# Variants of a minibinder against an AbrB/MazE/SpoVT family protein

The starting design is a helical minibinder of 63 residues. Its target is an AbrB/MazE/SpoVT family DNA-binding domain-containing protein from the Bacteroidota/Chlorobiota group.

Target sequence: MATRKRKGMWIKNSSTKPVAIEMATRKVSLSPGQKLLISAEEVRDTTLRANLQVRAISIVRPSSDEEEEALQRYLAGDGPEVAAPEEDVPDPEEL

Starting design: SPEEERQAALGMAFLIRLEREFPANGGDATFLRALYERIVKENPELSREWAEFLRAQVLMMLQ

All structures here are predicted, and each binding outcome comes from scoring their interfaces, not from measurement.

On binder helix 1, M12 rests against target L52 and I59, while E4 and E19 form salt bridges with target R61 and R49, respectively. On helix 3, W50 and F53 cover a patch around target I59 and P62, and M60 meets target R44. Each variant mutates the template, meaning the best binder so far.

1. E52D, F53E and A56Q come together. F53 lies against target K7, M9, V43, I59 and P62, while E52 and A56 graze K7. The variant is far inferior by the score and has no reliable pose. A carboxylate probably cannot replace a ring on this largely nonpolar patch.

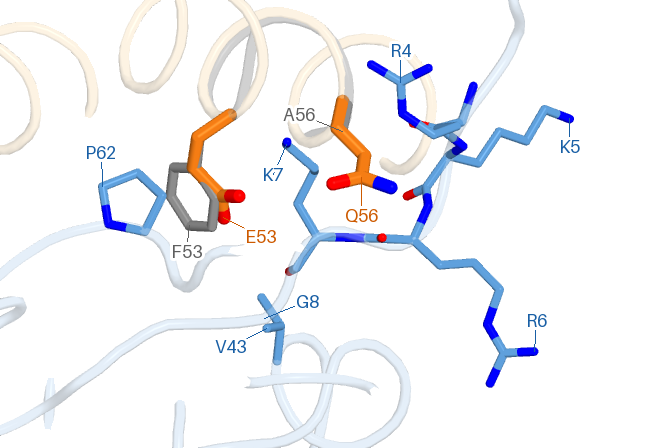
F53E and A56Q overlaid on the template pose near target K7, V43 and P62, with old side chains gray, new ones orange and target residues blue. Here and below, any dashes link polar atoms that lie close in one sampled model; the discussion ignores those that don't recur across predictions.

2. F53R replaces the same ring, and Q63D changes a terminal residue with no stable contact. By the score, the pair is far inferior. The binder cannot be placed with confidence, suggesting that positive charge suits position 53 no better than negative.

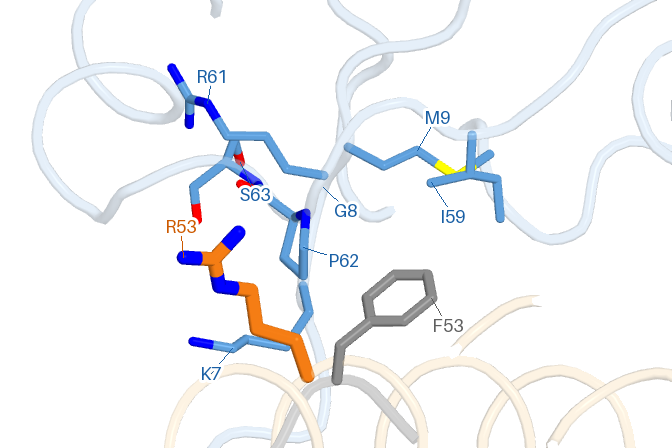
F53R overlaid on the template pose near target K7, M9 and P62.

3. E52D alone shortens a side chain that brushes target K7. This variant is superior by the score and becomes the template. D52 keeps the same light touch, so the contacts do not explain the gain.

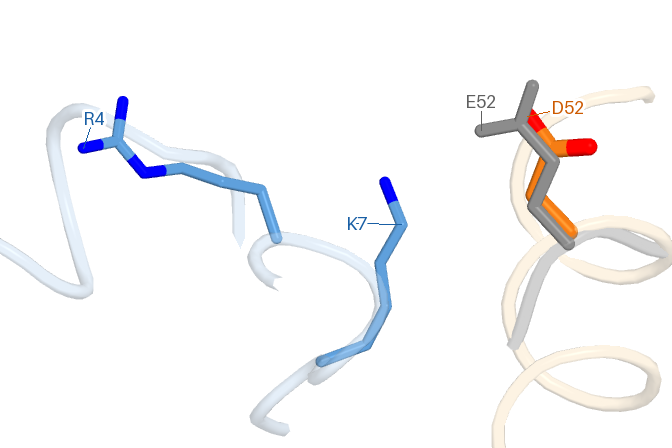
E52D beside target R4 and K7.

4. D52E restores glutamate near target K7, and M60L replaces a methionine that now only skims target R6 and R44. The result is inferior by the score. L60 sits more firmly against both arginines, but binder E52 and A56 lose target K7. Reversing the previous gain may account for the decline.

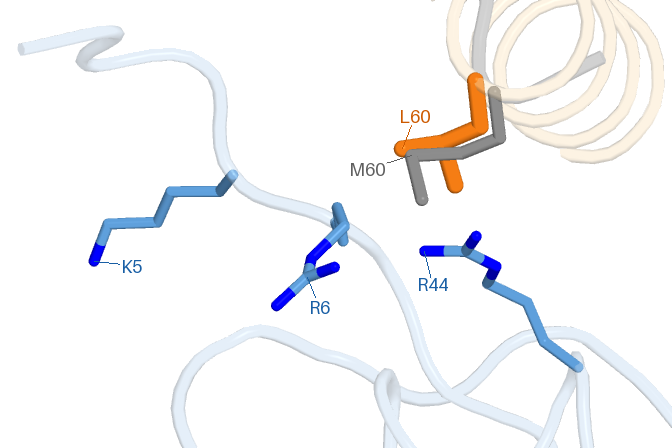
M60L beside target R6 and R44.

5. A8L enlarges an alanine lightly touching target I59 and V60, while M61N alters a marginal contact with target R44. The score rates this far inferior, and no dependable pose emerges. Leucine may be too bulky beside the target strand.

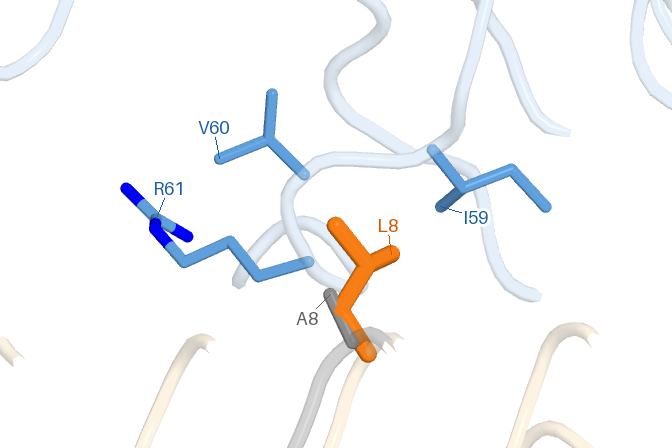
A8L overlaid on the template pose near target I59 and V60.

6. L15M, F53N and M60S are combined. F53 presses on target K7, M9 and P62; L15 grazes target R49 and I59, and M60 target R6 and R44. The combination is far inferior by the score, with its placement uncertain. Losing the ring is again the likeliest cause.

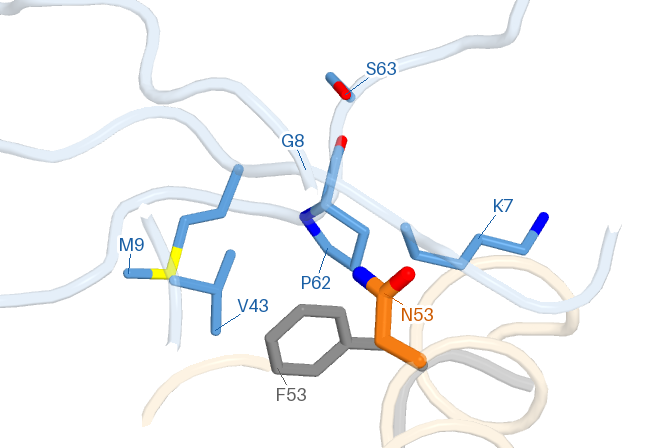
F53N overlaid on the template pose near target K7, M9 and P62.

7. M12Q, W50Q and D52Y span both contact helices. M12 meets target L52 and S58, W50 covers target I59, R61 and P62, and D52 brushes target K7. This variant is far inferior by the score and lacks a credible pose. Polar glutamines probably substitute poorly for two hydrophobic contact residues.

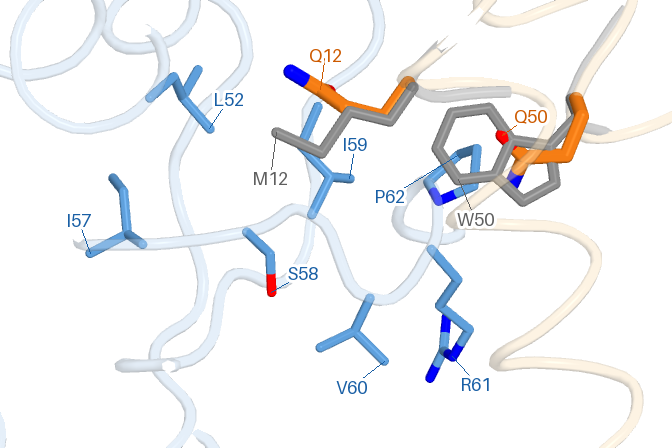
W50Q and M12Q overlaid on the template pose near target L52, I59 and P62.

8. K41R and L59D change residues on helices 2 and 3 that make no lasting target contact. The pair is far superior by the score and is carried forward. Neither new residue contacts the target steadily, but binder A8 settles against target I59, and F53 and Q57 against target V43. D59 may complement the target's basic N-terminal stretch, although neither mutation is tested alone.

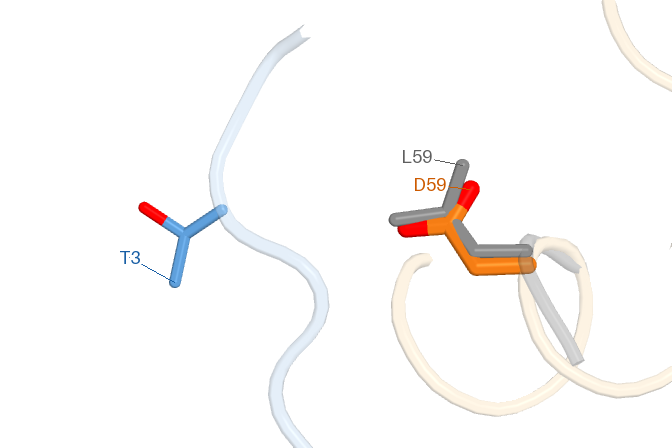
L59D near target T3, with the old binder overlaid on the new pose.

9. F22Y alters a residue without steady contacts, and A56S one lying against target K7. By the score, the variant is about equivalent, and the template stays. S56 adds contact with target R6 and a hydrogen bond to the K7 backbone. Binder Q57 bonds to the target A40 backbone, while Q63 loses target R4. The new bonds may only repay the cost of displacing water.

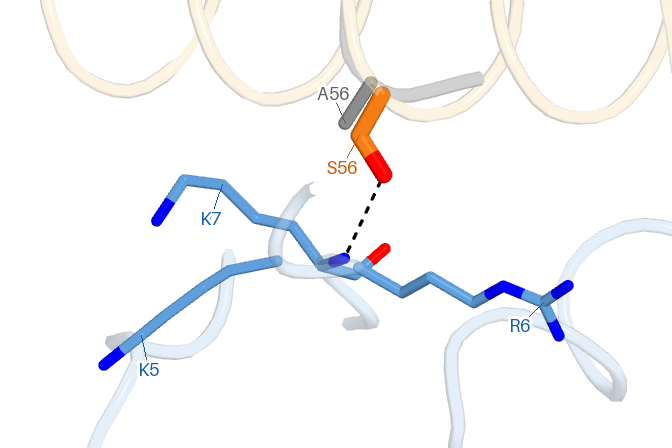
A56S beside target R6 and K7.

10. F53W, Q57N and M61I all fall on helix 3. F53 covers target K7, G8, V43 and P62; Q57 meets V43 and bonds to the K7 backbone; M61 skims target R44. The outcome is far inferior by the score. W53 bonds to the backbone of target K7 and G8, but N57 scarcely reaches K7 or V43. The shorter amide or the larger ring could be responsible.

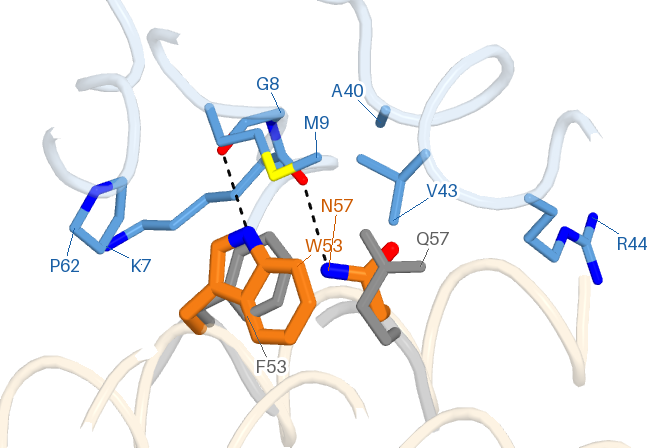
F53W and Q57N near target K7, G8 and V43.

11. A8I replaces the alanine against target I59, and E49R reverses a charge at the edge of target P62. This proves far inferior by the score, with no reliable pose. Crowding at position 8 would fit variant 5, though added positive charge may also hurt.

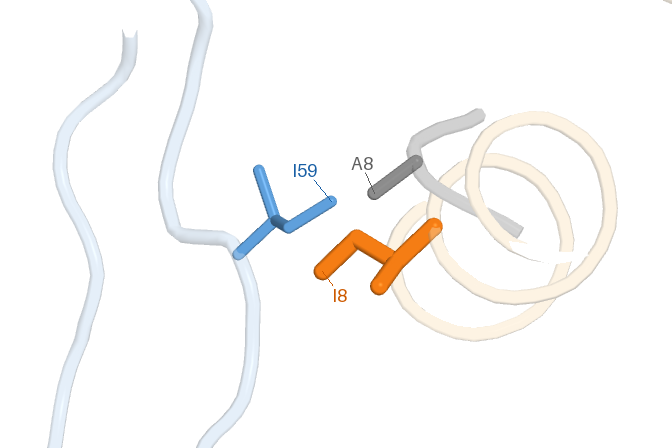
A8I beside target I59.

12. I16E and E49I change light contacts with target R49 and P62, respectively, while W50L removes the ring covering target I59, R61 and P62. The variant is far inferior by the score and cannot be confidently positioned. Leucine may be too small to replace tryptophan's broad surface.

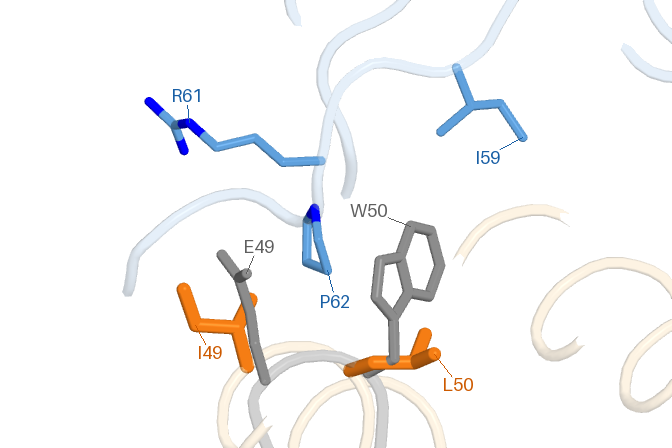
E49I and W50L overlaid on the template pose near target I59, R61 and P62.

13. A56Q alone lengthens the residue against target K7. It is inferior by the score. Q56 reaches target R6 and bonds to the K7 backbone, but the pose shifts. Although binder M12 and I16 gain contacts, A8 loses target I59, and Q57 loses target K7 and V43. A long side chain here seems to displace more useful interactions.

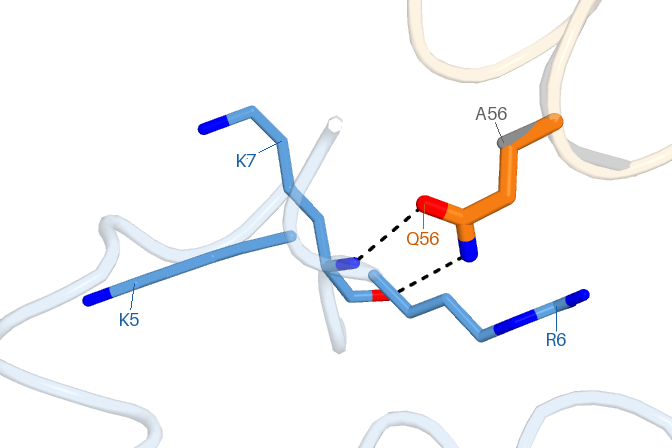
A56Q near target R6 and K7, with the old binder overlaid on the new pose.

14. M12F, A56G and Q63D replace residues resting on target I59, K7 and R4, respectively. By the score, this variant is superior, and it becomes the template. F12 spans target R49, L52 and I59, G56 just grazes target R6, and D63 forms a salt bridge with that arginine. Binder Q57 moves its backbone hydrogen bond from target K7 to A40. Broader packing and charge pairing may both contribute.

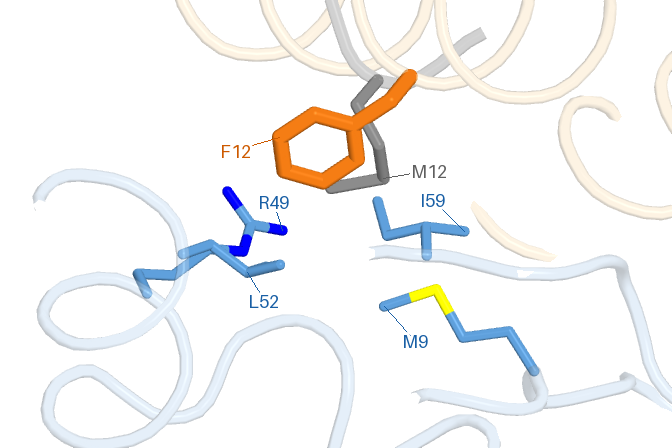
M12F among target R49, L52 and I59.

15. A8K changes the alanine on target I59, and D59N neutralizes a residue brushing target R6. The score rates the pair far inferior, and the pose is unresolved. Position 8 again appears short of room, and losing the acid may add to the cost.

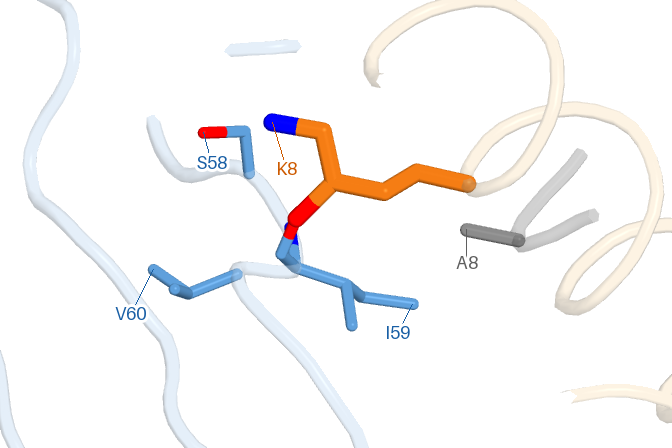
A8K beside target S58, I59 and V60.

16. F12Y, Q57Y and M60K come together. F12 contacts target R49, L52 and I59, Q57 target A40 and V43, and M60 target R6, A40 and E41. The variant is inferior by the score. In a shifted pose, both tyrosines bond to the target backbone, but K60 keeps only target R6, and F53 loses target G8 and M9. Lost packing plausibly outweighs the added bonds.

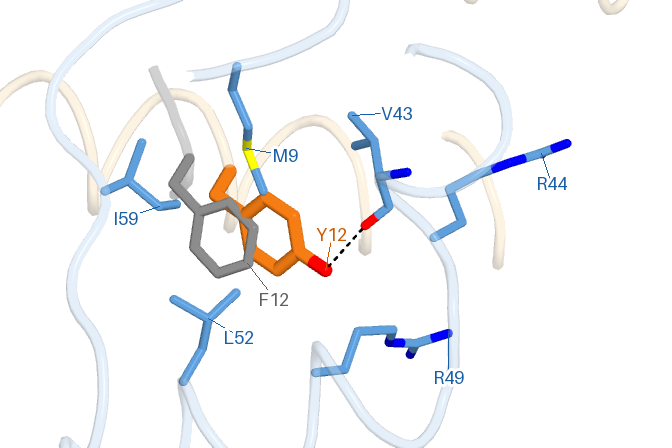
F12Y among target M9, V43, L52 and I59.

17. D59A removes the acid near target R6, and M60R replaces the methionine against target R6, A40 and E41. The result is far inferior by the score. A59 still grazes R6, but binder R60 lacks the A40 contact and Q57 loses its bond there. Extra positive charge beside target R6 is probably unfavorable.

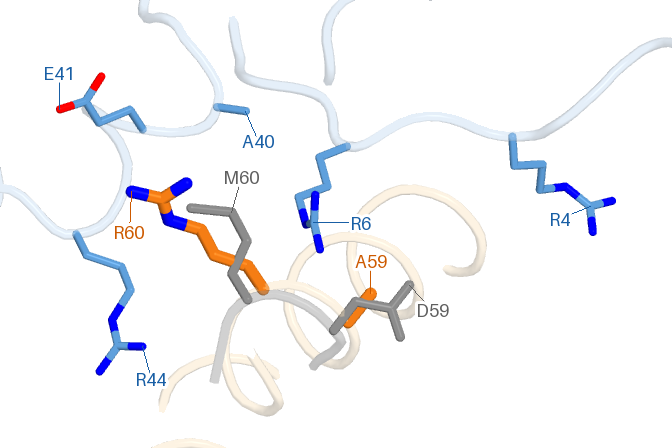
M60R and D59A near target R6, A40 and E41.

18. A8V enlarges the alanine on target I59, and D63Q neutralizes the salt-bridge partner of target R6. This variant is inferior by the score. V8 still meets I59, but Q63 only skims R6 and binder E4 loses target V60. Mild crowding or the lost charge pair may be responsible, despite new salt bridges elsewhere.

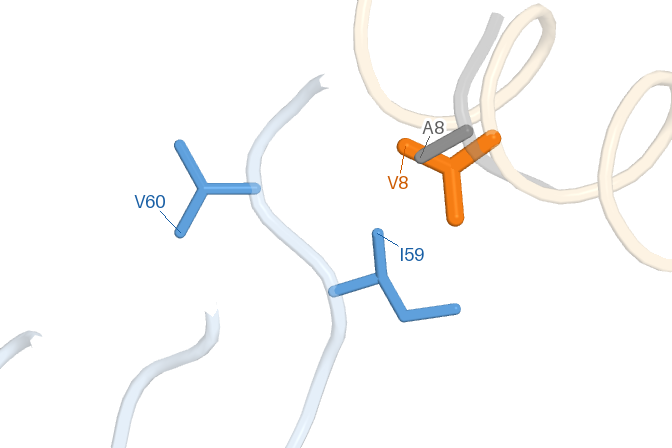
A8V beside target I59 and V60.

The best design is variant 14, which carries M12F, K41R, E52D, A56G, L59D and Q63D. It is far superior to the start by the score, and its interface is confidently predicted.

Final design: SPEEERQAALGFAFLIRLEREFPANGGDATFLRALYERIVRENPELSREWADFLRGQVDMMLD

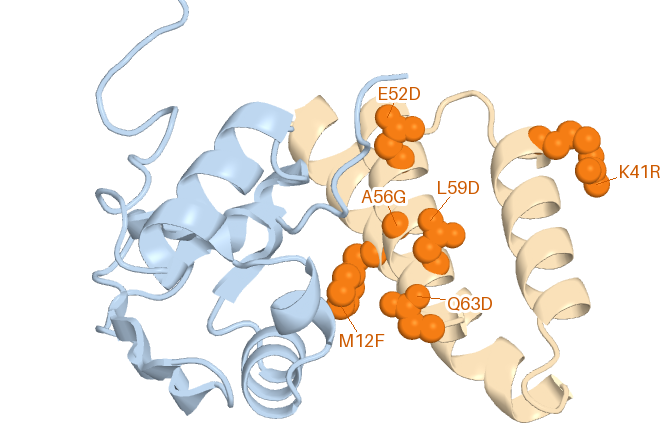
The final complex, with the target pale blue, the binder pale orange and side chains that differ from the start as orange spheres.

The predictions favor an aromatic center: binder F12 against target L52 and I59, W50 over target I59, R61 and P62, and F53 among target K7, M9, V43 and P62. Beside it, they favor small residues at binder positions 8 and 56, Q57 bonding to the target A40 backbone, and an uncharged M60. Acids suit the basic rim, with binder E19 pairing with target R49, D63 with target R6, and aspartates at 52 and 59.

They disfavor polar or smaller replacements for W50 and F53, bulk at 8 or 56, and positive charge at 60, although most of these lessons rest on combined mutations. Extra hydrogen bonds do not appear worth disturbing the existing packing.